The target is the [ribosomal protein bS18]-alanine N-acetyltransferase of Gammaproteobacteria.

Target sequence: MSPMLTIIRPMTEADVPSIIEIDREIHYSSWTEEWFYRALKEPYRAYVVEQDHQIFGFAVMRYIADEGELLNIGMAKHQQHQGYGKQLFLYLIKTAQQKNIRHIFLEVRASNATARRLYEQCGFQPIDVRKAYYQLPQVEEAIVYQLNL

Starting nanobody, numbered sequentially along the chain: QVQLQESGGGLVQAGGSLRLSCAASGGTSGIRIMAWFRQAPGKAREFAAGIRILSGRTDYEDSVKGRFTISRDNAKNTMYLQMNSLKPEDTAVYYCAADDPPGNGGIRDPDSDYYWGKGTQVTVSS

Structure prediction before any mutation:
Amino acid sequence: MSPMLTIIRPMTEADVPSIIEIDREIHYSSWTEEWFYRALKEPYRAYVVEQDHQIFGFAVMRYIADEGELLNIGMAKHQQHQGYGKQLFLYLIKTAQQKNIRHIFLEVRASNATARRLYEQCGFQPIDVRKAYYQLPQVEEAIVYQLNL
Amino acid sequence: QVQLQESGGGLVQAGGSLRLSCAASGGTSGIRIMAWFRQAPGKAREFAAGIRILSGRTDYEDSVKGRFTISRDNAKNTMYLQMNSLKPEDTAVYYCAADDPPGNGGIRDPDSDYYWGKGTQVTVSS
């Protein structure tokens, strides 16, 4: 049997219903459908991860000047912890470099050890702590990370 | 859902200073950009200053560079605009703006999907 091919590609309008399902599964506060449709246009770049014509991951970046921001990233629970998150993130970094982005920023719940480990493995460094940033389900700090390219 | 409340406007003599404040409340965790726009009588709303919440990087319209300073107090969810060396041409209603990503434009674009405050009047007399 041939190994299944994982593809990372730009998000399209047709992908949005699948992405909404993933976003709702994995995030406490999910994005609206309208927000994903807006993310298909400048200054945003949205990507999906698919295998065998099934979408199981996504990310949304915004670029302004030489800075990128990771606004949303998600992986369906049944595909987590298999290295796909890292593959998606490395793809985002490569794409940002091709657009002459010099700095990428993101924020994450302090308690999200899995995501924080991934970001640090990709070279992100913590640069700030924003107290009481997340209000739900409980008040929690955000850790702001920066990657220099 | 995001609500913005400006304060600190008023009347000041040319050469004077004012400090505007913008307090943000309601669903603020998604905000990535906060900015001040201004609208002089009979003119379009124009960008004055902006701040990128994550990086802290600031951006200024050329006519205010060196005189205006934007800053943010993360603990209070409050943005400030320190306006020094004010000129009569700075007379305008100053609006606080915050994005709720994803928006549809850049930091300087008044047509971006910003949440807007009600504005605070700044009047600079000669």

All structures here, and all verdicts on whether a mutation strengthens, weakens or preserves binding, are computed rather than measured.

Methionine in place of Pro102, in the nanobody's CDR3, gives a predicted gain. Proline rests against the target's Trp31, Trp35 and Tyr44. Methionine keeps these aromatic partners, reaches target Arg38 and Ala39, and adds a backbone hydrogen bond to Arg38. Its flexible, nonpolar chain probably fills this patch better, although contacts also shift elsewhere, with the binder's Arg52 losing its salt bridge to target Glu67. This variant becomes the parent sequence, on which the next mutation is made.

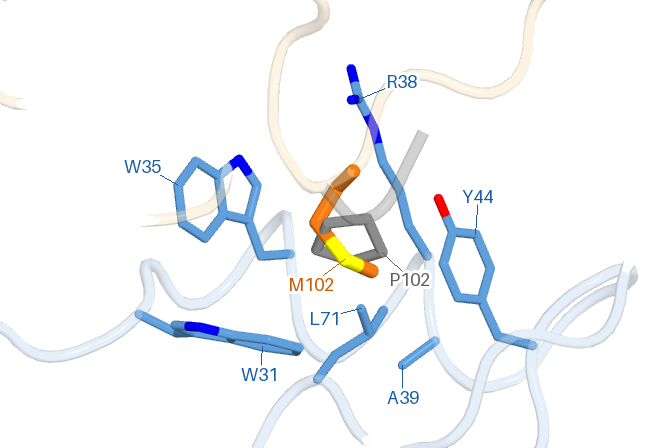
Methionine (orange) in place of Pro102 (gray), with target Trp31, Trp35, Arg38, Ala39 and Tyr44 in blue. Throughout, dashed lines are the polar contacts of just the one model drawn; the discussion ignores those that don't recur across predictions.

With aspartate in place of Asn104, also in CDR3, computed binding goes up. Asparagine has no stable partner, and aspartate only grazes target Arg38 and Pro43. A negative charge near that arginine may help, as may the return of the bridge between binder Arg52 and target Glu67. The mutation is kept.

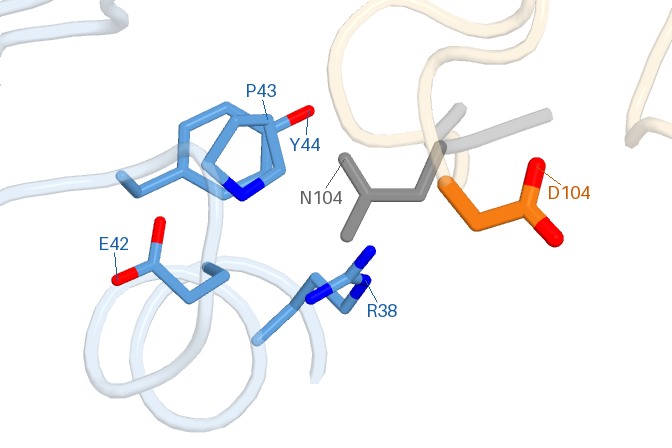
Aspartate in place of Asn104, with target Arg38, Glu42, Pro43 and Tyr44.

Lysine in place of Arg57, in CDR2, underperforms in silico. Both residues form salt bridges with target Asp66 and Glu67, so the local contacts do not explain the drop. Farther away, binder Arg32 loses touch with target Leu71. The parent sequence stands.

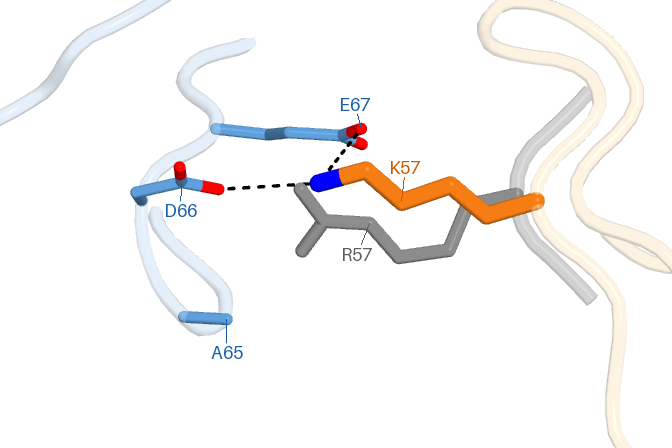
Lysine in place of Arg57, beside target Ala65, Asp66 and Glu67.

A variant with lysine in place of Gly30, in CDR1, is predicted to bind worse and is dropped. Glycine's backbone hydrogen bond to target Tyr133 gives way to simple packing against that residue, and binder Arg32 again parts from target Leu71. Glycine may permit a backbone shape that the hydrogen bond requires.

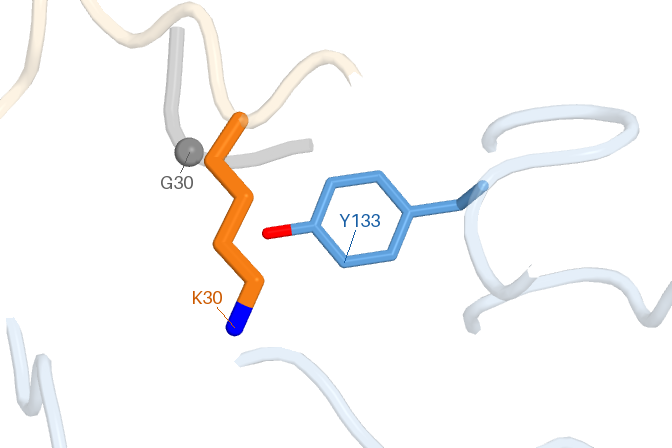
Lysine in place of Gly30, next to target Tyr133.

Tyrosine in place of the binder's Arg57 brings a large predicted loss. The variant cannot be placed reliably on the target, so its contacts are unknown. A neutral ring cannot reproduce arginine's salt bridges to target Asp66 and Glu67, which is the likely cost. Arginine stays.

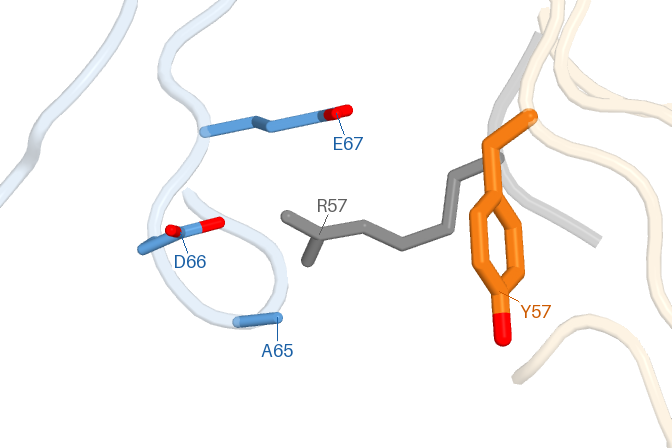
Tyrosine in place of Arg57, with target Ala65, Asp66 and Glu67.

Predicted affinity decreases sharply with tyrosine in place of Ser55, in CDR2. Serine hydrogen-bonds to target Glu67 while lying against Phe105, whereas the variant yields no trustworthy model of the complex. A bulky ring presumably cannot put its hydroxyl where serine does. The mutation is discarded.

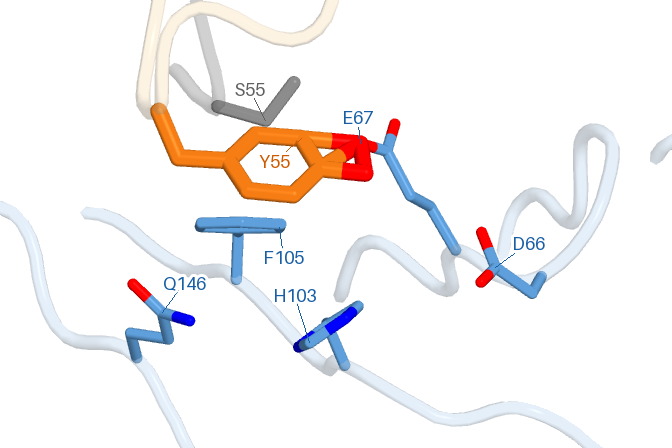
Tyrosine in place of Ser55, with target Asp66, Glu67, His103, Phe105 and Gln146.

Histidine in place of the binder's Arg57 is predicted to bind far worse and is not kept. No dependable binding geometry emerges. Histidine is shorter than arginine and mostly uncharged at neutral pH, so it is probably a poor partner for the target's acidic Asp66 and Glu67.

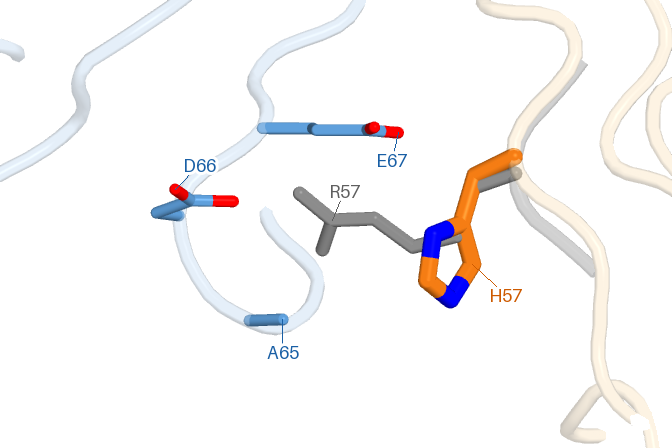
Histidine in place of Arg57, with target Ala65, Asp66 and Glu67.

With glycine in place of the binder's Ser55, computed binding goes down steeply, and the arrangement of the complex becomes uncertain. Glycine has no side chain to bond with target Glu67 or touch Phe105, and it may loosen the loop. Smallness alone appears insufficient here, and serine remains.

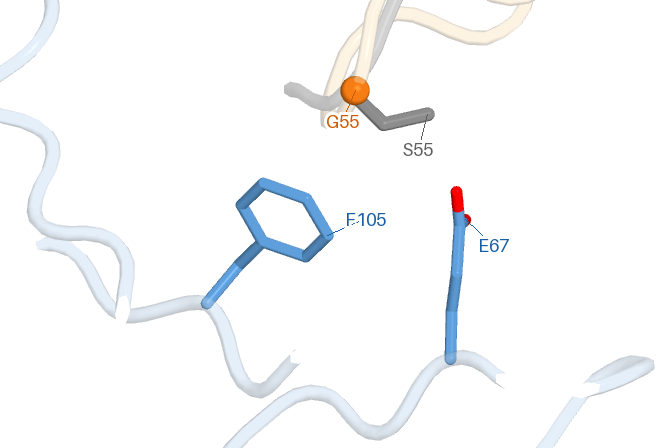
Glycine in place of Ser55, with target Glu67 and Phe105.

Glutamate in place of Asp99, in CDR3, outperforms the parent sequence in silico by a wide margin. Either acid forms a salt bridge with target Arg62, but the surroundings change. Binder Met102 and Gly103 gain backbone hydrogen bonds to target Tyr44 and Arg62, respectively, and binder Arg32 no longer lies near the like charge of Arg62. The extra methylene plausibly lets the bridge form at a spacing that suits the whole loop. Glu99 joins Met102 and Asp104 in the parent sequence.

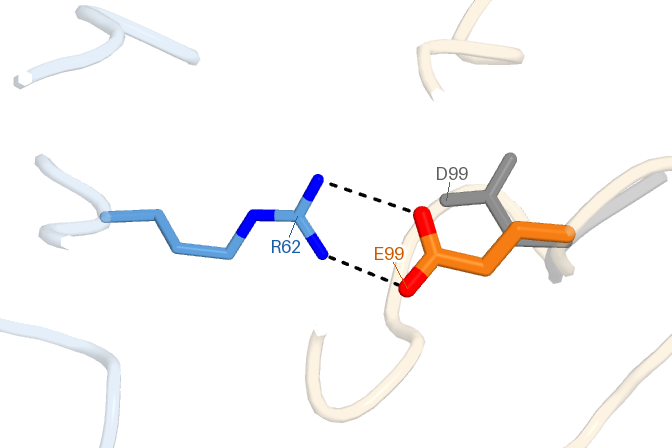
Glutamate in place of Asp99, facing target Arg62.

Tryptophan in place of the binder's Ser55 produces a predicted loss and is set aside. The indole lies against target Glu67, His103 and Phe105, but serine's hydrogen bond to Glu67 is gone. Broader packing apparently does not repay that loss.

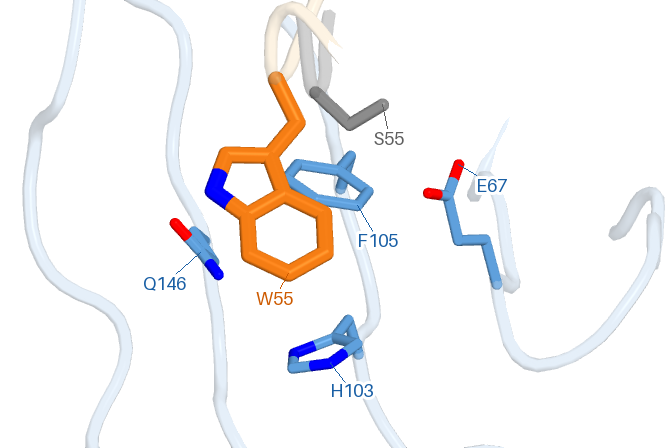
Tryptophan in place of Ser55, among target Glu67, His103, Phe105 and Gln146.

Lysine in place of Arg57, now in the parent sequence carrying Glu99, leaves predicted affinity essentially unchanged. Lysine retains the salt bridge to target Asp66 but gives up the contacts with Glu67. Across the variants at this position, a flexible, positive side chain seems to be the main requirement. Lysine offers no advantage, so arginine is retained.

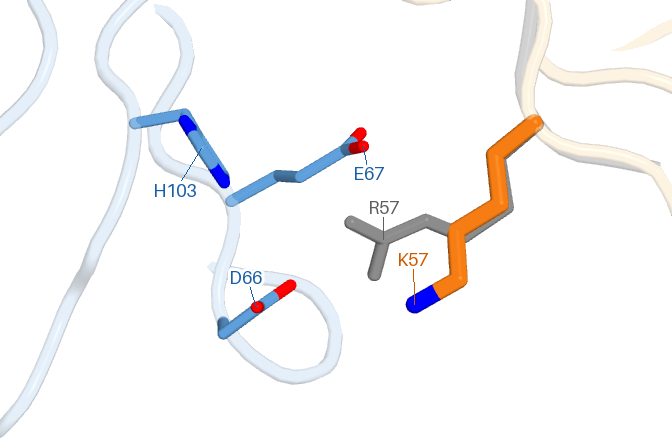
Lysine in place of Arg57, with target Asp66, Glu67 and His103.

Glutamate in place of Leu54, in CDR2, underperforms severely in silico. Leucine nestles against target Phe105, Glu107 and Val144, while the variant has no reliable placement. A carboxylate here would probably be partly buried among nonpolar groups and repelled by Glu107. The parent sequence keeps leucine.

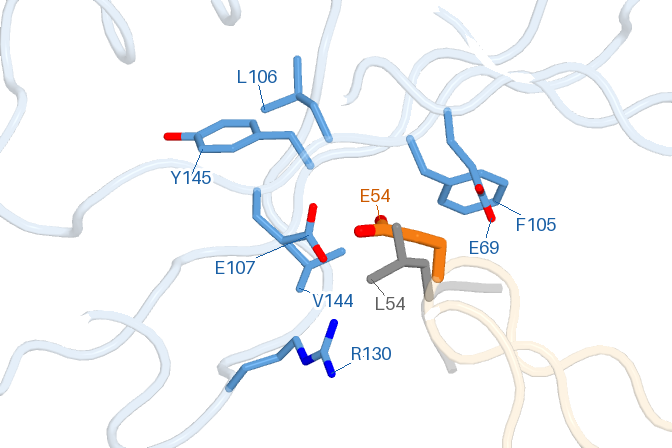
Glutamate in place of Leu54, laid onto the parent's pose, with target Glu69, Phe105, Glu107, Arg130 and Val144.

Computed binding goes down with threonine in place of Arg52, in CDR2. Arginine lies along target Ile64 and Glu67 and forms a salt bridge with the latter, which threonine scarcely reaches. Both length and charge likely matter, and the mutation is not carried forward.

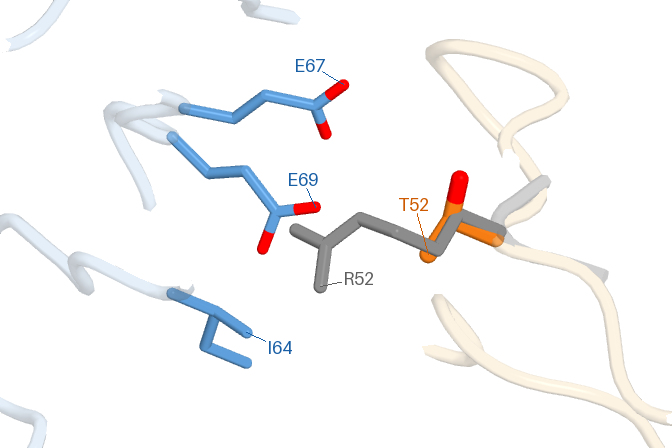
Threonine in place of Arg52, near target Ile64, Glu67 and Glu69.

Tyrosine in place of Arg32, in CDR1, is predicted to bind worse. It preserves the packing against target Glu69 and Leu71 and the hydrogen bond to Tyr133, and it removes a positive charge from beside target Arg130. However, the salt bridge to target Glu107 is exchanged for a hydrogen bond and packing. The charge pair seems worth more than the relief from repulsion, and arginine stays.

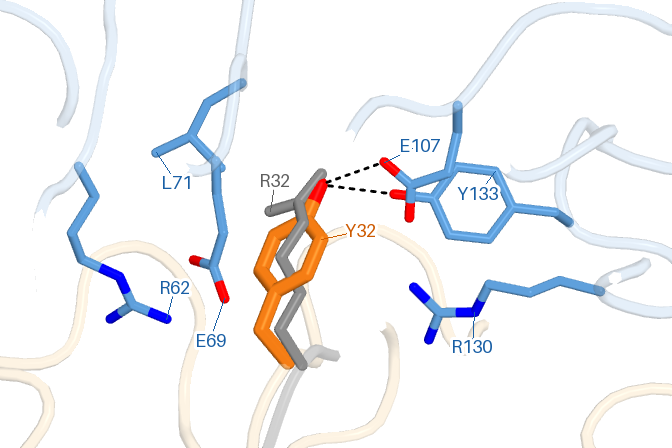
Tyrosine in place of Arg32, with target Glu69, Leu71, Glu107, Arg130 and Tyr133.

When tyrosine in place of Ser55 is tried in the parent sequence carrying Glu99, predicted affinity decreases. This time the ring can be located, against target Glu67, His103, Phe105 and Gln146. Like tryptophan, it lacks the hydrogen bond to Glu67, which again suggests that serine's well-placed hydroxyl counts for more than added surface. Serine is retained.

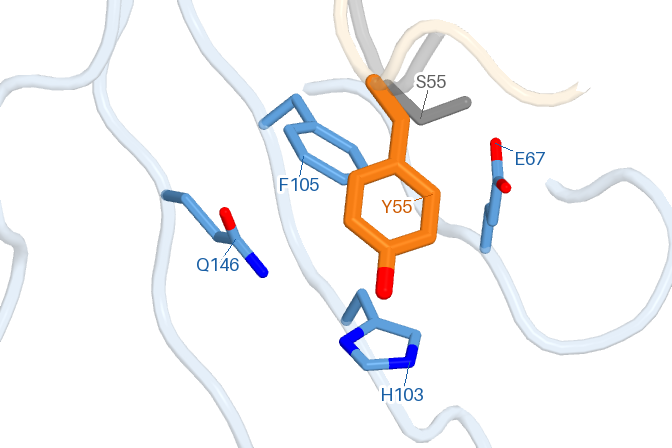
Tyrosine in place of Ser55, among target Glu67, His103, Phe105 and Gln146.

Tyrosine in place of Ile53, in CDR2, gives a predicted loss and is left out. Isoleucine only brushes target Arg130, whereas tyrosine presses against it. Meanwhile, binder Arg32 is no longer close to Arg130, but loses its packing with target Glu69 and its hydrogen bond to Tyr133. The ring may win its own contact by disturbing that neighboring network.

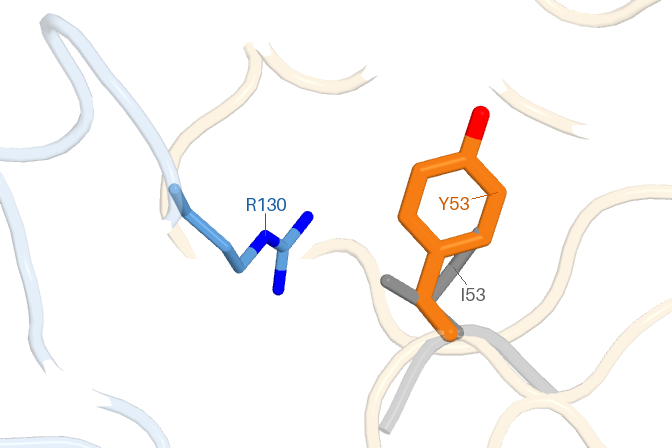
Tyrosine in place of Ile53, beside target Arg130.

The best design overall has glutamate in place of Asp99, methionine in place of Pro102 and aspartate in place of Asn104. It is predicted to bind far better than the starting nanobody, and its interface is modelled with confidence.

Final sequence: QVQLQESGGGLVQAGGSLRLSCAASGGTSGIRIMAWFRQAPGKAREFAAGIRILSGRTDYEDSVKGRFTISRDNAKNTMYLQMNSLKPEDTAVYYCAAEDPMGDGGIRDPDSDYYWGKGTQVTVSS

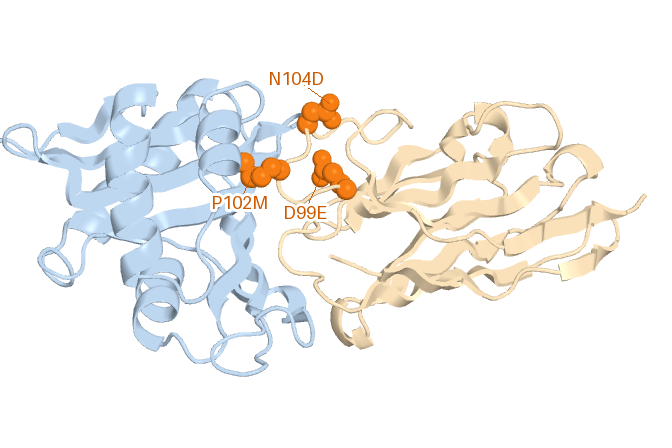
The whole final complex, with the target in pale blue, the binder in pale orange and its Glu99, Met102 and Asp104 side chains as orange spheres.

Against this target, the predictions favor a CDR3 with enough reach. Binder position 99 prefers glutamate to aspartate opposite target Arg62, and position 102 suits a flexible, nonpolar chain on target Trp31, Trp35 and Tyr44. Aspartate is favored at binder position 104, though it makes little direct contact.

In CDR1 and CDR2, the predictions favor positive side chains facing the target's acids: arginine at 32 for Glu107, arginine at 52 for Glu67, and arginine, or less dependably lysine, at 57 for Asp66 and Glu67. They also favor the binder's nonpolar Leu54 on target Phe105 and Val144, its Ser55 hydroxyl at target Glu67, and its Gly30 backbone at target Tyr133. The changes to avoid in the binder are neutral replacements for those arginines, an acid at 54, lysine at 30, tyrosine at 53, and either glycine or a large ring at 55. In these models, extra packing does not make up for a lost salt bridge or hydrogen bond at the mutated position.